A phenylalanine at the end of a helix lay at the center of the site, ringed by both chains of an antibody Fv. It belonged to the target, a DUF3263 domain-containing protein from Gordonia.

Target sequence: MTNALHDTRNDVAREMARYLEQWAPFGGGDDEIFTTFGVSPSVFYSRLVHSLRVDPSLVVAHDVDKLIAYCVRKAGIAADAHAR

Starting Fv: VH: QVQLTESGPGLVAPSQSLSITCTVSGFSLRLFGVHWVRQPPGKGLEWLVVIIIFEEEYYNSALKSRLSISKDNSKSQVFLKMNSLQTDDTAMYYCARGKRIDYWGQGTTLTVSS VL: DIELTQSPATLSVTPGDSVSLSCRASQSVKKYLHWYQQKSHESPRLLIKYASERASGIPSRFSGSGSGTDFTLSINSVETEDFGMYFCQQDGNFRFTFGGGTKLEIK

Predicted structure:
């Protein structure tokens, strides 16, 4: 049971990373994050920053450092939009 | 208000080169990719090229040898060059934004004629 | 490259008719098939994304269905503002392909 829950979290992180790699090259996609993953854009990007620093192999198509930098920018932009 | 505006020479002779500019506002080229798409008179849309935020480019394979794309993030401009123009390159040329291509410029007409 | 074949090329209808437009892909594009409307002398407008999801501000008379290789755009009760060109488009491989278009015209 514990391994199955841990495996489910790895699958979600992998799916979030796949979503990131599809959208980041083009920008956008924030409007579908909640319906896809059940989290706000700021939470999505913040979790990806953490997940990619822990496991860079979650992404394969682009430089992980560029993707982390993108996520940091998006987390700040999304957080600023909701800071009020 | 996302806005894209194309500008180009209008009329060009065969064998010459096209150089057209897309000027964007309301978003950063550091955060969004930009496409070029053309439409010959009375015909359909033909995707040409995209430049993404990682400074990589993906080209229509049939036209790749004649196309180049570049951008200047600080000037909010994207540049399309196409070499060896022929009369069948006459078209409306659009720039557009995003993976789903949901924001379009109003287009600029190129006529290739002697 | 993936080819998209649209049919019919032209569809002549009276306002109030319901119509279906077809798009067939040469290989599976899964759900990564989108529909655009282009009125005369205008830029294209996104209508349907991911085969079946209406874009923002699109009236409910527009609907899309299909997956894989066969896709349909349906317009229930065509209105006079709906006449124009309709294009399908795929983006499943960082290569972008448009179909040849269907012209919807008044009978």
């Amino acid at each position: 049971m514990t391994n199955a829950l841990h495996d489910t979290r790895n699958d979600v992180a992998r799916e979030m990373a796949r979503y990131l790699e599809q959208w980041a090259p083009f920008g956008g996609g924030d409007d579908e994050i909640f319906t896809t993953f059940g989290v706000s854009p700021s939470v999505f990007y913040s979790r990806l920053v953490h997940s990619l620093r822990v496991d860079p192999s979650l992404v394969v198509a682009h430089d992980v450092d560029k993707l982390i930098a993108y996520c940091v920018r998006k987390a700040g932009i999304a957080a600023d939009a909701h800071a009020r | 208000q996302v806005q894209l505006t194309e500008s180009g020479p209008g009329l060009v002779a065969p064998s010459q080169s096209l150089s057209i500019t897309c000027t964007v506002s309301g978003f950063s080229l550091r955060l969004f990719g930009v496409h070029w798409v053309r439409q010959p008179p009375g015909k359909g849309l033909e995707w040409l090229v995209v430049i993404i935020i990682f400074e990589e480019e993906y080209y229509n394979s049939a036209l790749k040898s004649r196309l180049s794309i570049s951008k200047d993030n600080s000037k909010s401009q994207v540049f399309l060059k196409m070499n060896s123009l022929q009369t069948d390159d006459t078209a409306m040329y659009y720039c557009a934004r995003g993976k789903r291509i949901d924001y379009w410029g109003q287009g600029t007409t190129l006529t290739v004629s002697s | 490259d993936i080819e998209l074949t649209q049919s019919p090329a032209t569809l002549s209808v009276t306002p109030g008719d319901s119509v279906s437009l077809s798009c067939r892909a040469s290989q599976s594009v899964k759900k990564y098939l989108h529909w655009y409307q282009q009125k005369s002398h205008e830029s294209p407008r996104l209508l349907i994304k991911y085969a079946s999801e209406r874009a923002s501000g699109i009236p409910s008379r527009f609907s899309g269905s299909g997956s894989g290789t066969d896709f349909t755009l349906s317009i229930n009760s065509v209105e006079t503002e709906d006449f124009g060109m309709y294009f399908c488009q795929q983006d499943g491989n960082f290569r972008f392909t448009f179909g040849g278009g269907t012209k919807l015209e008044i009978k």

Nothing was measured in a laboratory; all structures and effects on binding were computed. Antibody residues carry H: (heavy) or L: (light) and are numbered sequentially along each chain, while target residues have no prefix.

That phenylalanine, F26, rested against side chains including H:H35, H:V50 and L:F96, and shared a backbone hydrogen bond with H:G33. Around it lay W23 and P25, the acidic D31 and E32, and a helix bearing Y70 and R73. The starting Fv served as the first lead.

## Candidate 1: L:F96W

L:F96W enlarged a CDR-L3 ring that lay against F26. Predicted binding was weaker. The tryptophan could not be placed reliably, so crowding around F26 was only a possible cause.

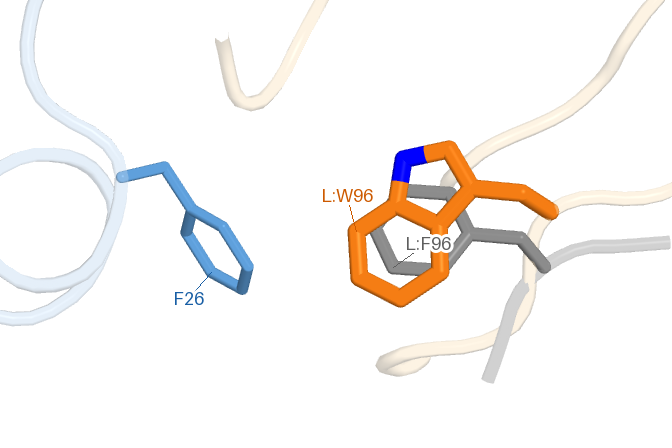
L:F96W beside F26, with the old side chain gray, the new one orange and the target blue. Here and below, any dashes link polar atoms that lie close in one sampled model; the text follows the consensus of the predictions, so the two can differ.

## Candidate 2: H:L31M, H:I52Q, L:K49R

H:L31M replaced a leucine that grazed Y70, R73 and their surroundings, H:I52Q an isoleucine against P25 and F26, and L:K49R a lysine salt-bridged to D31 and E32. The calculation disfavored the set. Its geometry was uncertain, though a polar amide may have suited the two nonpolar rings poorly.

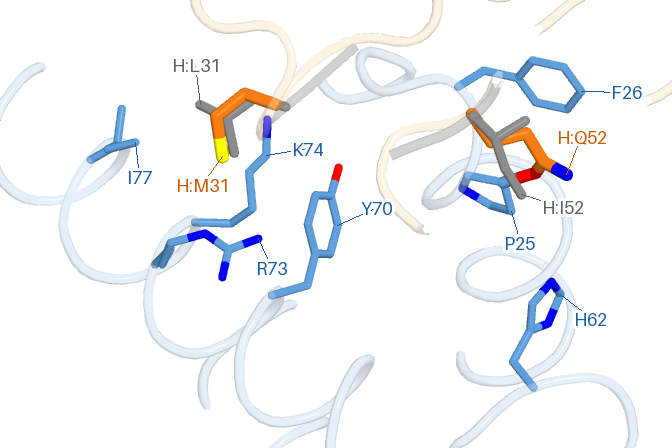
H:L31M and H:I52Q, with target residues including P25, F26, Y70 and R73.

## Candidate 3: H:R30L, H:L31D

In CDR-H1, H:R30L and H:L31D changed two residues that only brushed R73. Computed binding went up, making this the current lead. H:D31 formed a salt bridge with R73, while H:L30 stayed peripheral. Removing a positive charge and adding a negative one beside an arginine probably improved the charge match, although neither substitution was tested alone.

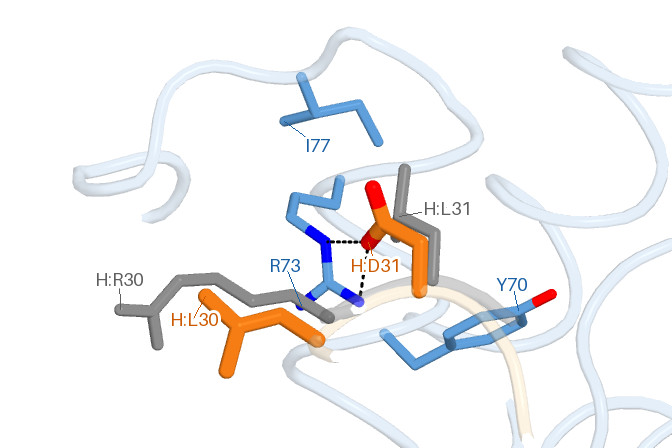
H:R30L and H:L31D with Y70, R73 and I77.

## Candidate 4: H:I53P, L:Y50I, L:F94L

H:I53P altered a residue that touched A24, P25 and Y70 and shared a backbone hydrogen bond with P25. L:Y50I replaced a hydrogen-bond partner of E32, and L:F94L a ring against P25, F26 and H62. The candidate came out far behind in the prediction, with no dependable structure. Proline lacks a backbone NH and isoleucine a hydroxyl, so lost hydrogen bonds were a plausible cause.

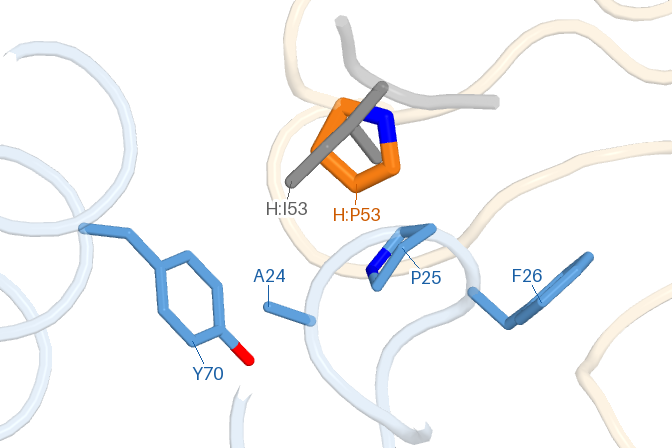
H:I53P with A24, P25, F26 and Y70.

## Candidate 5: L:F94I

L:F94I exchanged the CDR-L3 ring that met P25, F26 and H62 for a smaller, branched side chain. Predicted binding was stronger, and the substitution was kept. The isoleucine touched only F26, while H:I52 lost its contact with F26 and H:E56 its hydrogen bond to H62. These losses did not explain the gain.

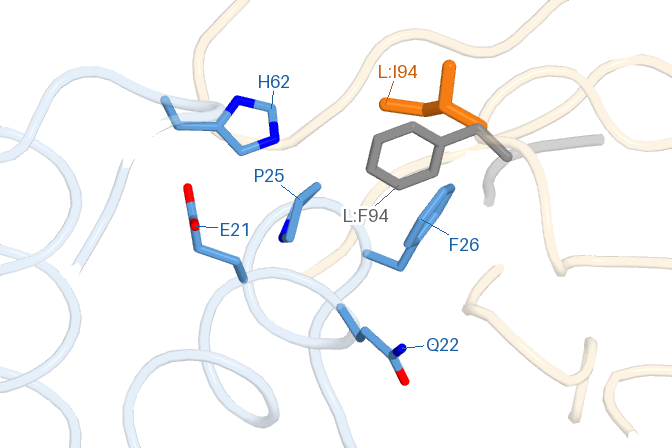
L:F94I with E21, Q22, P25, F26 and H62.

## Candidate 6: H:D31G, H:I53E, L:Y50F

H:D31G replaced the aspartate paired with R73, H:I53E the isoleucine against A24, P25 and Y70, and L:Y50F the tyrosine hydrogen-bonded to E32. Together they were expected to hurt binding badly. No trustworthy arrangement emerged, but removing two polar partners while putting a charge on a largely nonpolar patch could account for the drop.

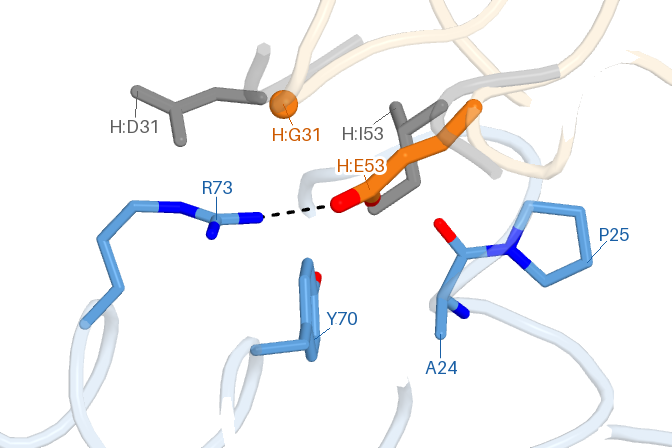
H:I53E and H:D31G with A24, P25, Y70 and R73.

## Candidate 7: H:K99R, L:F96W

H:K99R changed the CDR-H3 lysine lying along Q22, W23 and F26, and L:F96W again enlarged a neighbor of F26. Computed binding fell sharply. Both new residues reached F26, and the arginine kept W23 but lost Q22. The space may have suited bulkier groups poorly, though the earlier setback with L:F96W alone left the arginine's share unclear.

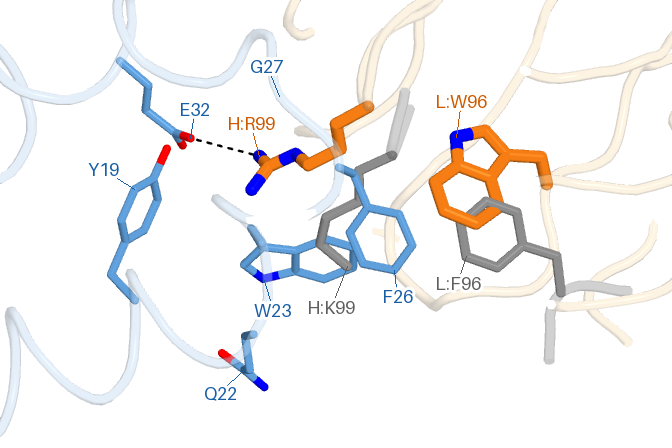
H:K99R and L:F96W, with target residues including Q22, W23 and F26.

## Candidate 8: H:I53T, H:E55G, L:E53T

H:I53T introduced a hydroxyl where isoleucine met A24, P25 and Y70. H:E55G and L:E53T removed glutamates that had no stable target contact in the current lead. The calculation favored this candidate, and all three substitutions were carried forward.

H:T53 kept the backbone-to-backbone bond with P25 and added hydrogen bonds to the backbone of A24 and P25, while L:K49 lost its salt bridge to E32. Threonine probably helped by satisfying carbonyls exposed at the helix end, though removing the glutamates may also have contributed.

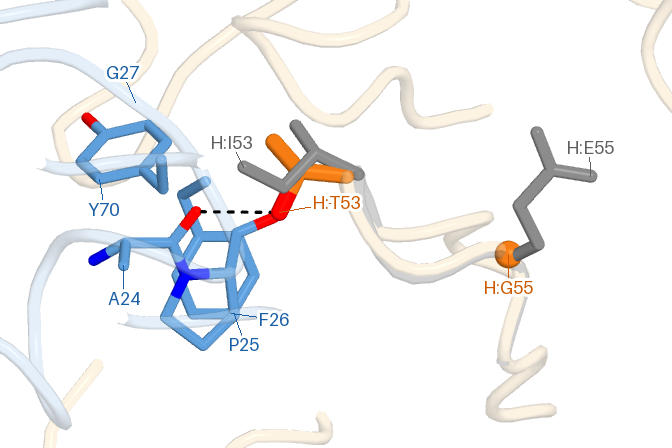
H:I53T and H:E55G with A24, P25, F26, G27 and Y70.

## Candidate 9: H:V50A, H:F54Y, L:I94F

H:V50A and L:I94F changed two side chains touching F26, and H:F54Y added a hydroxyl to the ring against A24, P25, H62, K66 and L67. The trio came out behind in the prediction. H:A50 still met F26 and L:F94 regained P25, but H:Y54 lost A24 and H62, and L:Y50 let go of E32. Those losses may have mattered, as may reversing L:F94I.

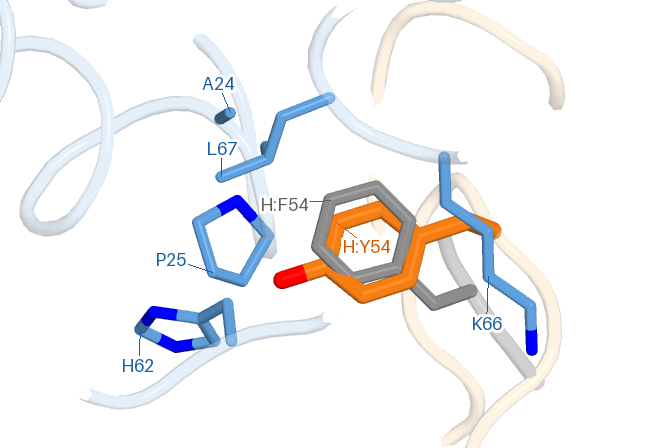
H:F54Y with A24, P25, H62, K66 and L67.

## Candidate 10: H:R100P

H:R100P replaced the CDR-H3 arginine that leaned on W23 and formed a salt bridge with E32. Predicted binding was much weaker. Proline merely grazed W23, L:Y50 lost its hold on E32, and H:K99 left Q22. The arginine apparently supplied both reach and charge, and proline may also have distorted the loop.

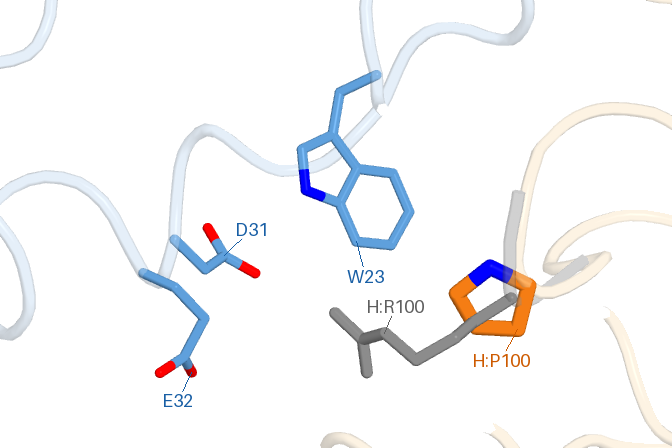
H:R100P with W23, D31 and E32.

## Candidate 11: L:I94Y

L:I94Y put an aromatic ring where isoleucine touched only F26. Computed binding was essentially unchanged, so the current lead stood. Tyrosine contacted P25, F26 and H62 and hydrogen-bonded to H62, while L:K49 regained its salt bridge to E32. The extra contacts brought no clear benefit, perhaps because accommodating a ring here had its own cost.

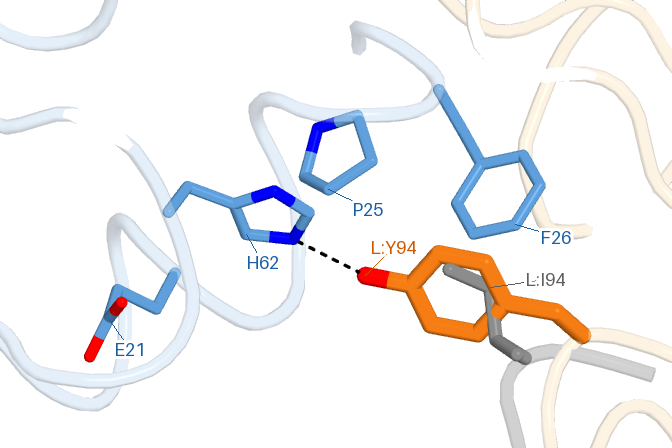
L:I94Y with E21, P25, F26 and H62.

## Candidate 12: H:F54P, H:K99H, L:I94F

H:F54P replaced the ring between P25 and the K66 helix, H:K99H the lysine along Q22, W23 and F26, and L:I94F the isoleucine on F26. The combination was strongly disfavored by the calculation. Its contacts could not be assigned reliably, but giving up two broadly engaged heavy-chain side chains was a likely burden.

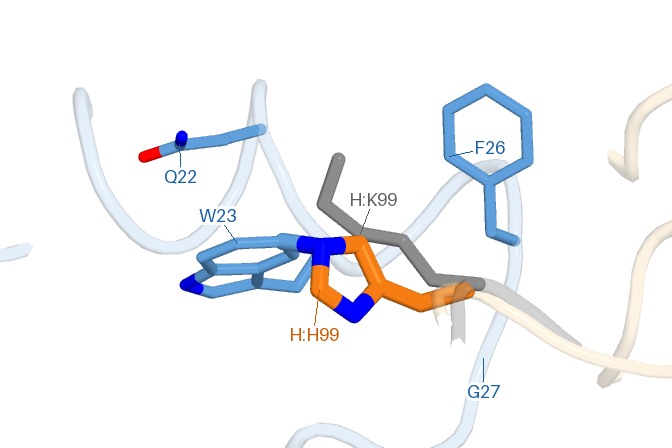
H:K99H with Q22, W23, F26 and G27.

## Candidate 13: H:T53I, L:K49Y

H:T53I reverted the threonine hydrogen-bonded to A24 and P25, and L:K49Y changed a framework lysine that now only skimmed E32. The pair was expected to hurt binding. Isoleucine regained Y70 and kept the backbone-to-backbone bond but lacked the hydroxyl's bonds, while L:Y49 remained marginal. This supported a role for the threonine without isolating it.

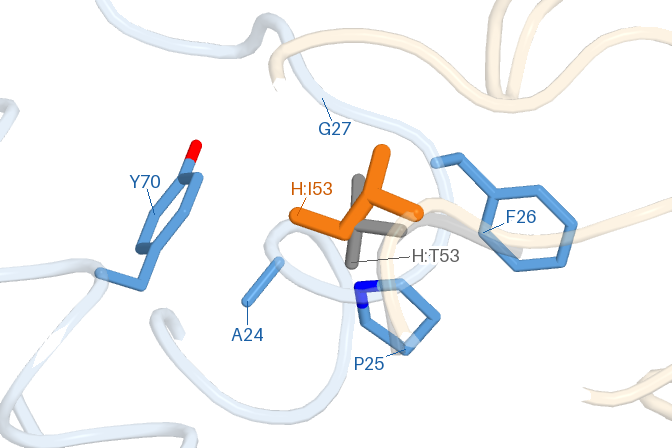
H:T53I with A24, P25, F26, G27 and Y70.

## Candidate 14: H:F54I

H:F54I swapped the ring against A24, P25, H62, K66 and L67 for a branched hydrophobe. Computed binding went down steeply. Isoleucine retained H62, K66 and L67 but lost A24 and P25. H:T53 also lost its side-chain bond to P25, and L:Y50 its hold on E32. The flat ring seemed necessary to span both parts of the site.

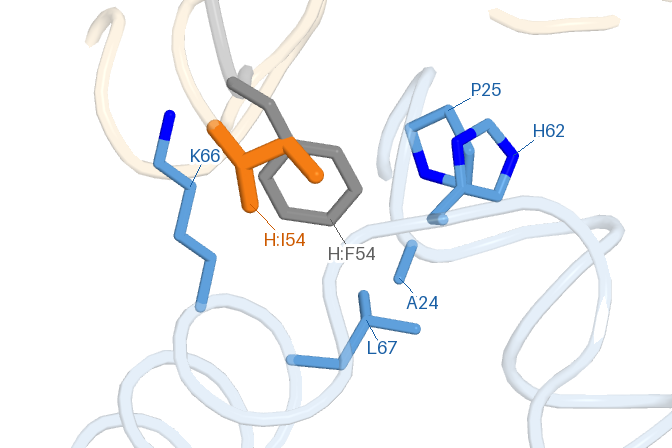
H:F54I with A24, P25, H62, K66 and L67.

## Candidate 15: H:L30Q

H:L30Q placed a polar side chain where leucine lightly touched Y70 and R73. It came out about level in the prediction and was not adopted. A hydrogen bond to R73 appeared, and L:K49 again paired with E32. The new hydrogen bond used the backbone of H:Q30, suggesting that its side chain added little.

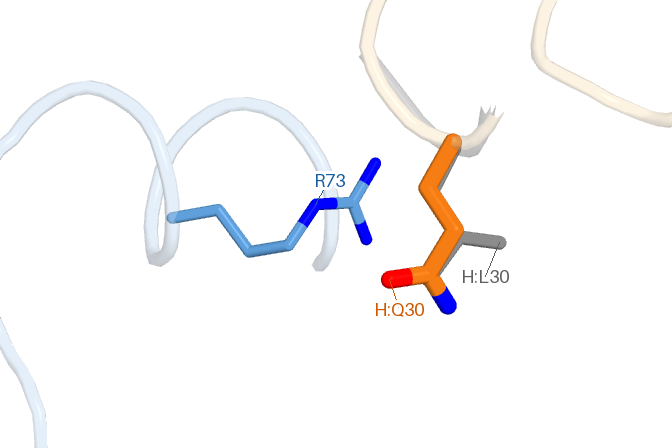
H:L30Q beside R73.

## What the predictions favored

Candidate 8 was the best design overall: VH: QVQLTESGPGLVAPSQSLSITCTVSGFSLLDFGVHWVRQPPGKGLEWLVVIITFGEEYYNSALKSRLSISKDNSKSQVFLKMNSLQTDDTAMYYCARGKRIDYWGQGTTLTVSS VL: DIELTQSPATLSVTPGDSVSLSCRASQSVKKYLHWYQQKSHESPRLLIKYASTRASGIPSRFSGSGSGTDFTLSINSVETEDFGMYFCQQDGNIRFTFGGGTKLEIK

It carried H:R30L, H:L31D, H:I53T, H:E55G, L:E53T and L:F94I. Its predicted binding was far stronger than that of the starting Fv, with moderate confidence in the modelled interface.

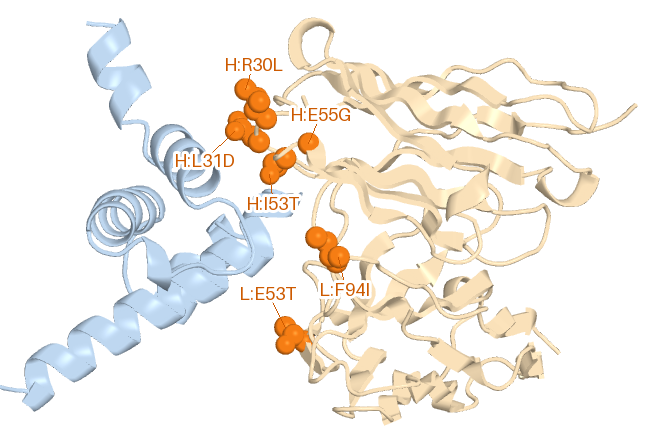
The final complex, with the target pale blue, the binder pale orange and side chains that differ from the start as orange spheres.

The predictions favored enclosing F26 with H:H35, H:V50, H:K99, L:I94 and L:F96, while H:G33 bonded to its backbone. Tyrosine served about as well as isoleucine at L:94. Beside this core, they favored phenylalanine at H:54, reaching from P25 to L67, and designs with a small hydrogen-bond donor, threonine, at H:53. At the edges, the preferred designs matched the target's charges, with aspartate at H:31 facing R73 and arginine at H:100 facing E32, supported by L:Y50.

The clearest substitutions to avoid, each disfavored on its own, were L:F96W, H:F54I and H:R100P. Combinations that put proline into CDR-H2, placed a charge at H:53 or replaced H:K99 also fared poorly, though the blame could not be divided. Extra contacts alone did not ensure stronger predicted binding.